A glutamate on one of the target's helices is the most distinctive residue of this site, its acidic side chain standing beside a nonpolar patch of leucine and isoleucine. The target is an HTH gntR-type domain-containing protein from Pseudonocardiaceae, possibly a single domain of it, and the binder is a 77-residue minibinder. All structures and binding effects described here are computed, and none is measured.

Target sequence: MAPRGTYRTIADELRRLIERGELSPGEMVPSELALSEQHQVARGTVRSALALLVDEGLIEVVAGQGRRVVGAASPVPTTAYERIAGDLLRRIEAGEFGPDDVLPSEATLMADHAVSRNTVRRAYQRLVDIGAVVVRQGAGAYTSPR

Starting binder: SDEDFEFFLRKIEEAAREEGYGHLLEDEEFRRFLRFFVRQMVARHAPLIPILRANAERYKRFWLRQAVRRFRRRKAQ

Folding the sequences together gives this model.
Amino acid sequence: MAPRGTYRTIADELRRLIERGELSPGEMVPSELALSEQHQVARGTVRSALALLVDEGLIEVVAGQGRRVVGAASPVPTTAYERIAGDLLRRIEAGEFGPDDVLPSEATLMADHAVSRNTVRRAYQRLVDIGAVVVRQGAGAYTSPR
Amino acid sequence: SDEDFEFFLRKIEEAAREEGYGHLLEDEEFRRFLRFFVRQMVARHAPLIPILRANAERYKRFWLRQAVRRFRRRKAQ
């Protein structure tokens, strides 16, 4: 029988590991089963501890995989569309495009970077997502208002 | 990195005060959500972070509005 606050004790231990960097951003937290065995508690108690950390924004649920520490510093190589988005962003911030200048067409970027149309579309979507670009239906892509 | 996280968090908090959302910075639920939002933003846009840092003044209000919109959508559920 677990004492009152047992899930808080588990949560505190995991929080400390995260704060010390022993569980790094993007790293999977041990499974419910592993934690249940390690701490000799029911899985429901572990689930309560993990829910507390999710509520605090320290870990996130990854469907079908468990939980991971929030703030993944990705070791994943920069994708082609991220490279293209970065190149365009640098040009935008350097002032290459005025407020009424249309940004390079999909066809132009496909040719310049030797990539598919889908790759170029993903690059533009990333720029929209960060707030650098707006798309005007039927007229193309433009820099966002300053 | 933790430096990037703190930088963007500070910039969005500045925007909140400028845009009349300063009261949300006193709400513990919003503060917790904002920290999550910033960590996700830094992680998702990692290759672009140097450029975004250099130009954060231009984008901080956009990021604030995104965070507020998402927070309110969660509360309405």

The glutamate is the target's Glu93, approached by Asn55, Arg58 and Tyr59 from the binder's fourth helix. The preceding binder loop places Leu48 against the target's Leu89, Arg126 and Ile130. Each candidate is compared with the reference, the best design up to that point, which is initially the starting binder.

## Positions 55 and 60

The p.Asn55Arg/p.Lys60Ala candidate leaves predicted affinity about the same, and the reference stands. Binder Asn55 rests against the target's Glu93. Arginine adds a salt bridge there but also approaches the target's positive Arg146, so attraction and repulsion may cancel. Position 60 has no lasting target contact in either form.

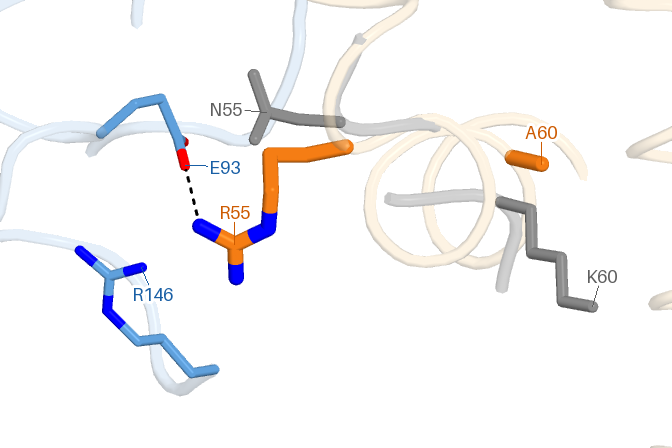
The p.Asn55Arg/p.Lys60Ala mutations near target Glu93 and Arg146, with the old binder overlaid on the new pose; in close-ups, old side chains are gray, new ones orange and target residues blue. Only one of the repeated predictions is pictured each time, with dashes for its possible hydrogen bonds; the description keeps to bonds found in a majority of the models.

## Glutamine at 59

With p.Tyr59Gln, predicted affinity decreases sharply. The binder's tyrosine, in helix 4, hydrogen-bonds to target Glu93 and lies against Glu93, Gly131 and Ala132. The variant cannot be placed reliably, so its contacts are unknown. Glutamine can donate a hydrogen bond, but probably lacks the reach and broad surface of the ring.

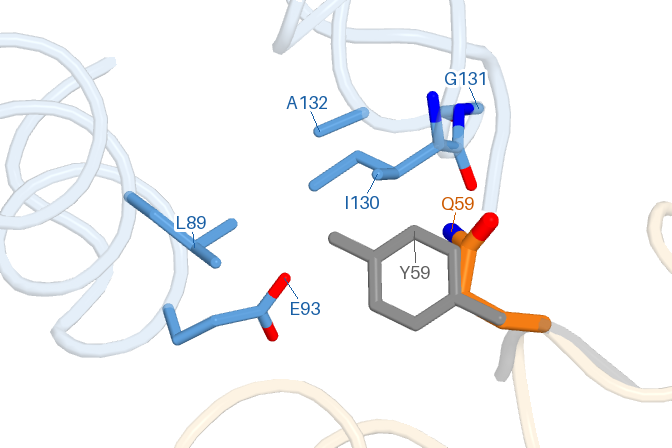
The p.Tyr59Gln variant overlaid on the earlier pose, beside target Glu93, Gly131 and Ala132.

## Tyrosine at 63

The p.Trp63Tyr mutation is expected to make little difference and is not retained. Tryptophan in the binder's fourth helix hydrogen-bonds to the backbone of target Ile130; tyrosine preserves that bond and also leans on Ile130. Either aromatic donor appears to serve.

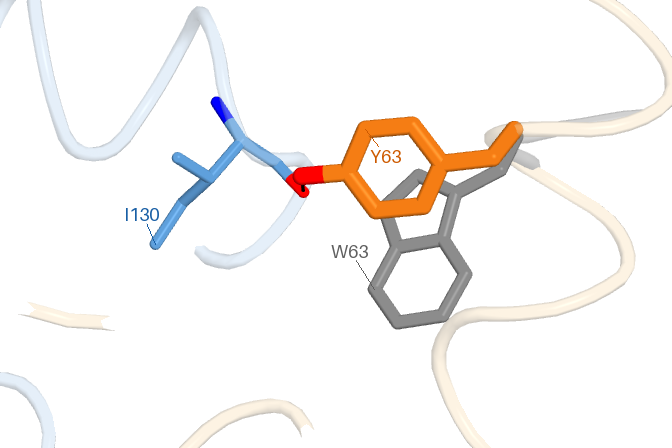
The p.Trp63Tyr mutation at target Ile130, with the old binder overlaid on the new pose.

## Phenylalanine at 59

The binder carrying p.Tyr59Phe is predicted to bind far worse. Phenylalanine keeps the ring but lacks the hydroxyl that bonds to target Glu93, and the model finds no dependable arrangement for the complex. Together with the glutamine result, this suggests that the position needs both a ring and a donor at its tip.

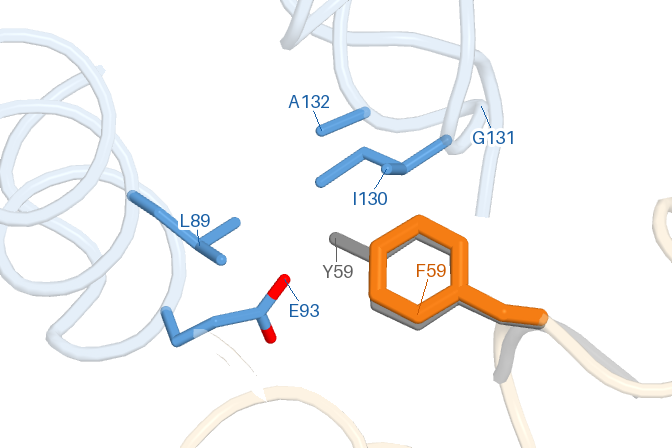
The p.Tyr59Phe variant overlaid on the earlier pose, beside target Glu93, Gly131 and Ala132.

## Positions 40 and 52

By the model, p.Gln40Arg/p.Leu52Ser is much less likely to bind. In the reference, binder Gln40 of helix 3 only grazes target Val70 and Gly71, while binder Leu52 of helix 4 covers target Ile130. The variant's placement is uncertain. Serine could leave the nonpolar patch poorly covered, but the arginine may also contribute.

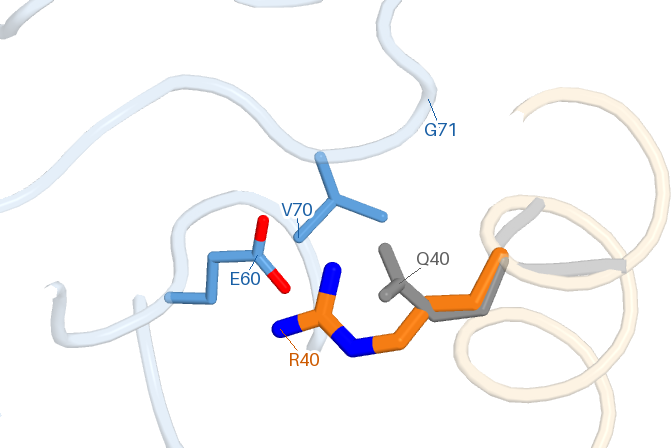
The p.Gln40Arg mutation overlaid on the earlier pose, near target Glu60, Val70 and Gly71.

## Phenylalanine at 48

Predicted affinity increases with p.Leu48Phe, which becomes the reference. From the binder's loop, leucine reaches target Leu89, Arg126 and Ile130. Phenylalanine keeps these partners and extends to Glu82, Ala85 and Gly86, suggesting that the larger ring fills space left by the small alanine and glycine. Nearby, binder Pro47 moves from target Thr78 and Glu82 to Val76 and Pro77, and binder Ile51 gains contact with Glu93.

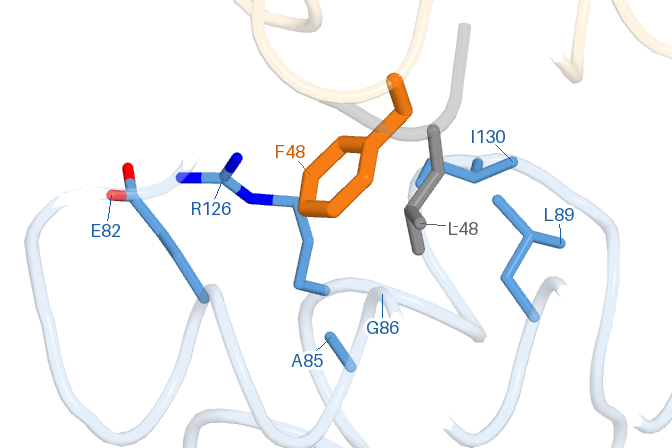
The p.Leu48Phe mutation among target Glu82, Ala85, Gly86, Leu89, Arg126 and Ile130.

## Positions 46 and 58

The pair p.Ala46Leu/p.Arg58Gln is expected to hurt binding. In the binder's loop, leucine exchanges alanine's contact with target Ala73 for Ser74 and Pro75. In helix 4, Arg58 forms a salt bridge with target Glu93 and a hydrogen bond to the Ser144 backbone; glutamine instead hydrogen-bonds to Glu93 and Arg146. Losing the charge pairing is a plausible cost, although the two mutations cannot be separated.

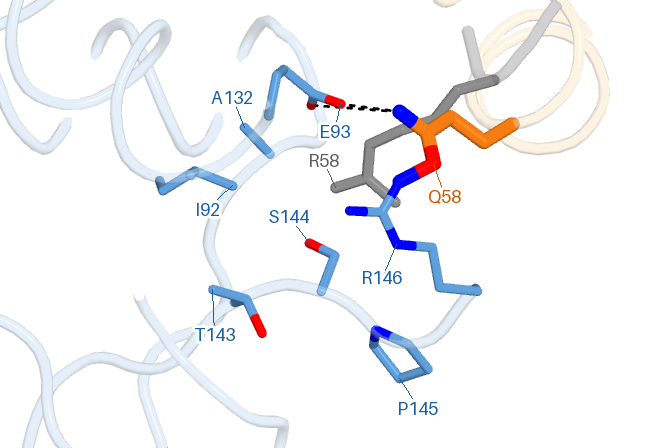
The p.Arg58Gln mutation beside target Glu93, Ser144 and Arg146.

## Positions 59 and 77

A large decrease in predicted affinity follows p.Tyr59Val/p.Gln77Lys. Valine offers neither the ring nor the hydroxyl that binder Tyr59 presents to target Glu93, and lysine replaces a terminal glutamine that touches the target's Leu52. No trustworthy complex emerges. The earlier substitutions make position 59 the likelier cause, without clearing the lysine.

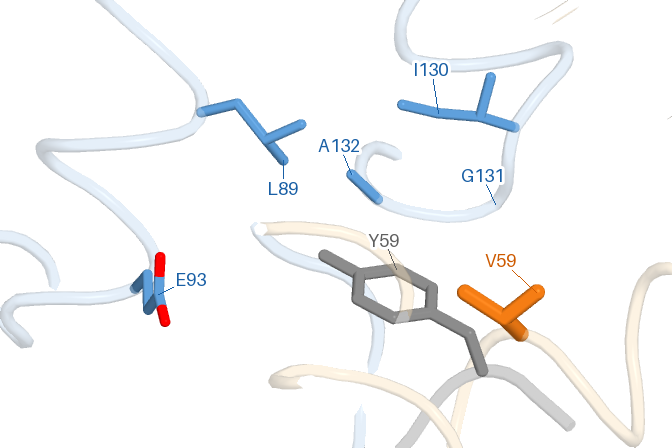
The p.Tyr59Val mutation beside target Leu89, Glu93, Ile130, Gly131 and Ala132.

## Positions 40 and 43

The p.Gln40Asp/p.Ala43Pro candidate is predicted to bind worse. In binder helix 3, Gln40 brushes target Glu56, Gly57, Leu58 and Val70, and Ala43 meets Gly71. Neither replacement holds a contact, and the binder moves, drawing its Pro47 away from target Val76 and Pro77. Proline may distort the helix, or aspartate may be unwelcome near Glu56.

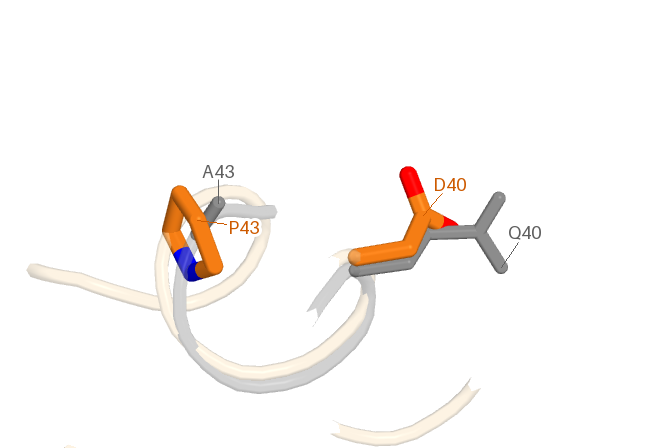
The p.Gln40Asp/p.Ala43Pro mutations, with the old binder overlaid on the new pose and no target residue close enough to draw.

## Isoleucine at 58

The model expects p.Arg58Ile to hurt binding severely. Isoleucine still touches target Arg146 but loses both the Glu93 salt bridge and the bond to the Ser144 backbone. Binder Arg70 also loses its bond to the target's Glu56 backbone. Position 58 seems to need a long polar side chain, consistent with the milder loss in the glutamine candidate.

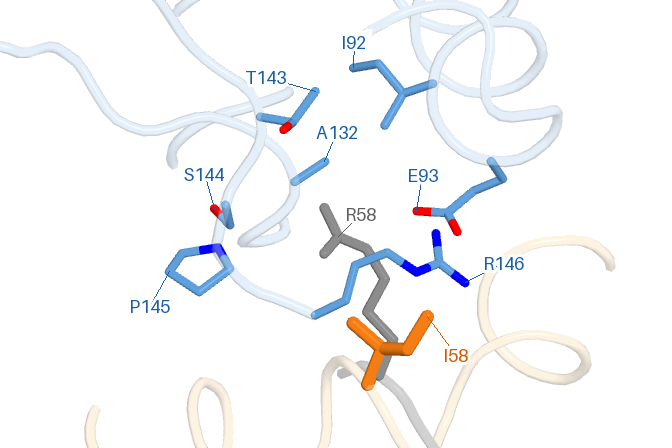
The p.Arg58Ile mutation beside target Glu93, Ser144 and Arg146.

## Positions 46 and 47

With p.Ala46Arg/p.Pro47Ser, the design is less likely to bind, by the model. The binder's Ala46 and Pro47 fit against target Ala73, Val76 and Pro77. After the binder resettles, arginine only skims Ser74 and Val76, and serine only skims Thr78 and Glu82. Flexible polar residues may suit this largely nonpolar target loop poorly, though their separate effects are unknown.

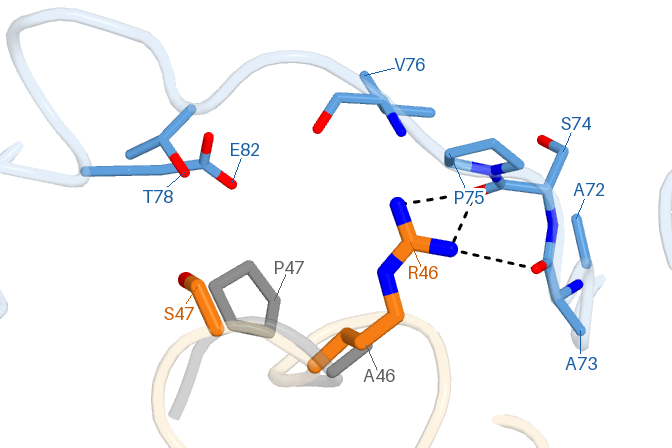
The p.Ala46Arg/p.Pro47Ser mutations beside target Ala73, Ser74, Val76, Thr78 and Glu82.

## Positions 62 and 74

The p.Phe62His/p.Arg74Glu candidate is predicted to bind better and becomes the reference, with Phe48 carried forward. Binder Phe62 lies over target Asp129, Ile130 and Gly131; histidine keeps the Gly131 contact and hydrogen-bonds to the Asp129 backbone. Farther along helix 4, Arg74 sits near the target's like-charged Arg15, whereas glutamate has no persistent partner. The binder also repositions, so that its Gln40 bonds to the target's Met28 backbone and its Arg44 forms a salt bridge with Glu27. The new histidine bond, relief of repulsion, or both could explain the gain.

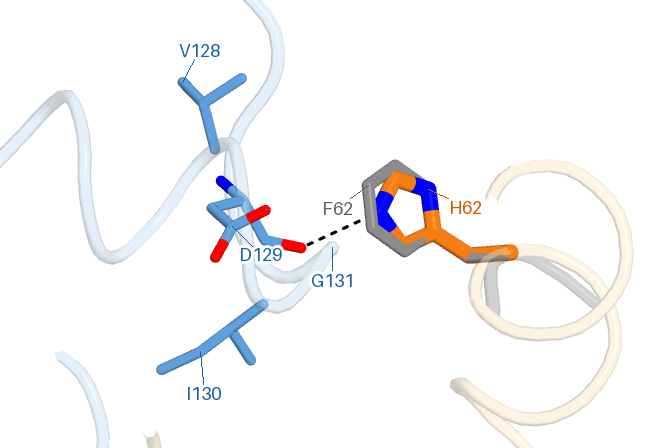
The p.Phe62His mutation near target Asp129, Ile130 and Gly131, with the old binder overlaid on the new pose.

## Leucine at 36

Predicted affinity is essentially unchanged by p.Phe36Leu, and the reference is kept. In binder helix 3, phenylalanine rests on target Met28, while leucine meets Arg15 and Leu58 in an altered pose. Binder Gln40 and Arg44 lose their links to Met28 and Glu27, which suggests that these peripheral contacts are replaceable.

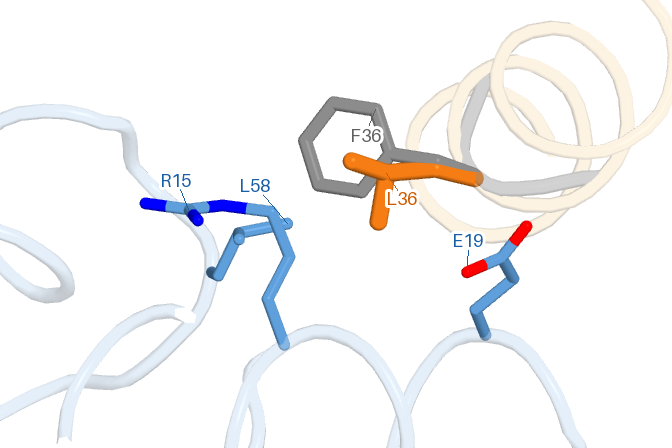
The p.Phe36Leu mutation near target Arg15, Glu19 and Leu58, with the old binder overlaid on the new pose.

## Positions 46 and 51

The combination p.Ala46Pro/p.Ile51Asp is predicted to bind far worse. Proline loses the binder loop's contact with target Ala73, and the binder sits differently. Binder Ile51 spans target Leu89, Arg90 and Glu93; aspartate still touches Leu89 but brings a negative charge close to Glu93. That repulsion is a likely penalty, though proline may share the responsibility.

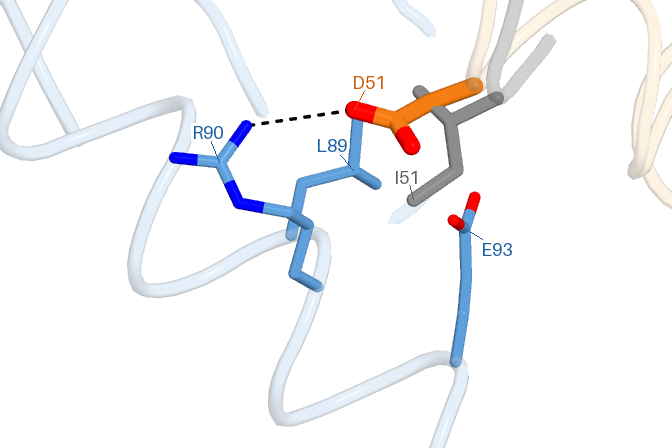
The p.Ile51Asp mutation beside target Leu89, Arg90 and Glu93.

## Aspartate at 46

On its own, p.Ala46Asp greatly decreases predicted affinity. Binder Ala46 touches target Ala73, but aspartate finds no stable partner, and the displaced binder loses its links to target Glu27 and Met28. Because the leucine candidate tolerates losing those links, the contacts do not fully explain the drop. Alanine may simply fit this loop best, as every candidate replacing it fares worse.

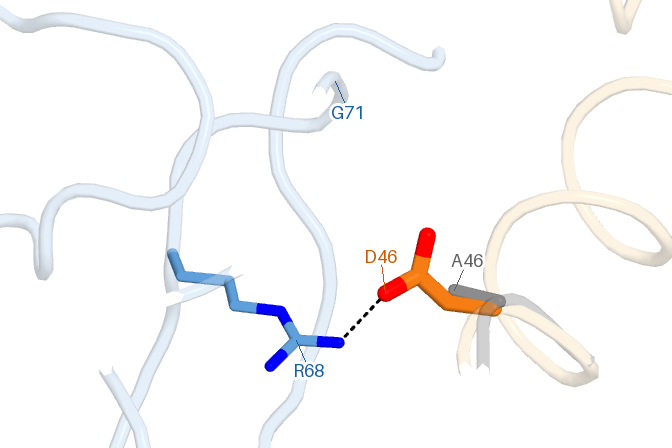
The p.Ala46Asp mutation near target Arg68 and Gly71, with the old binder overlaid on the new pose.

## Positions 48 and 74

Restoring the starting residues with p.Phe48Leu/p.Glu74Arg is expected to hurt greatly. Where binder Phe48 is well seated, leucine loses target Leu89 and only grazes Glu82, Ala85, Gly86, Arg126 and Ile130. Binder Arg74 returns to the edge of target Arg15, and the binder moves. The result agrees with the earlier gain from phenylalanine but does not isolate position 74.

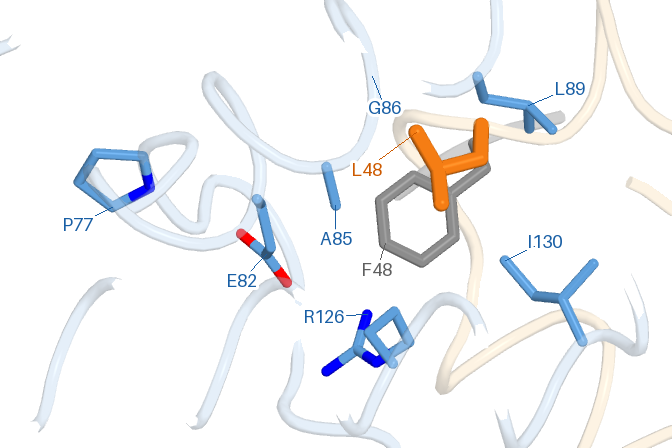
The p.Phe48Leu mutation among target Glu82, Ala85, Gly86, Leu89, Arg126 and Ile130.

## Requirements of the site

The best design carries p.Leu48Phe/p.Phe62His/p.Arg74Glu. It is predicted to bind far better than the starting binder, and its interface is modelled with confidence.

Final binder: SDEDFEFFLRKIEEAAREEGYGHLLEDEEFRRFLRFFVRQMVARHAPFIPILRANAERYKRHWLRQAVRRFRREKAQ

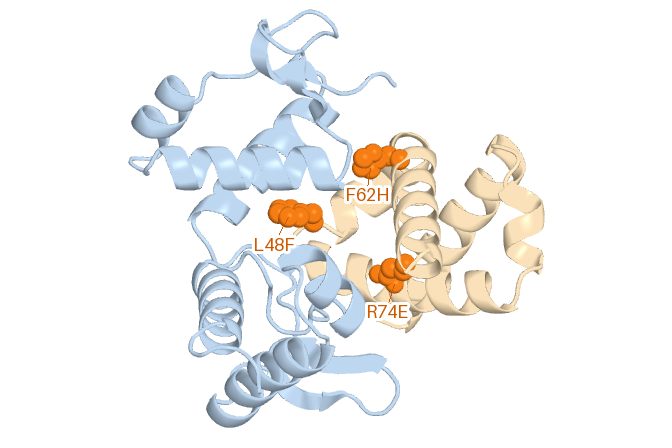
The final complex, with the target pale blue, the binder pale orange and side chains that differ from the start as orange spheres.

The predictions favor a nonpolar core bordered by well-placed hydrogen-bond donors. Binder position 48 prefers phenylalanine against target Ala85, Gly86, Leu89 and Ile130. Target Glu93 is best served by tyrosine at binder position 59 and arginine at 58. Along the target's Asp129 and Ile130 backbone, tryptophan or tyrosine suits position 63, and histidine at 62 is favored in combination with glutamate at 74. Alanine fits position 46, and Pro47, Ile51 and Leu52 are worth retaining, although these were only replaced alongside other mutations. Binder positions 36, 55 and 60 appear more tolerant.

The changes to avoid, by the same predictions, are removing the ring or hydroxyl of binder Tyr59, making position 58 nonpolar and putting aspartate at 46. On less direct evidence, the same applies to an acid at 51 beside target Glu93 and to proline within binder helix 3.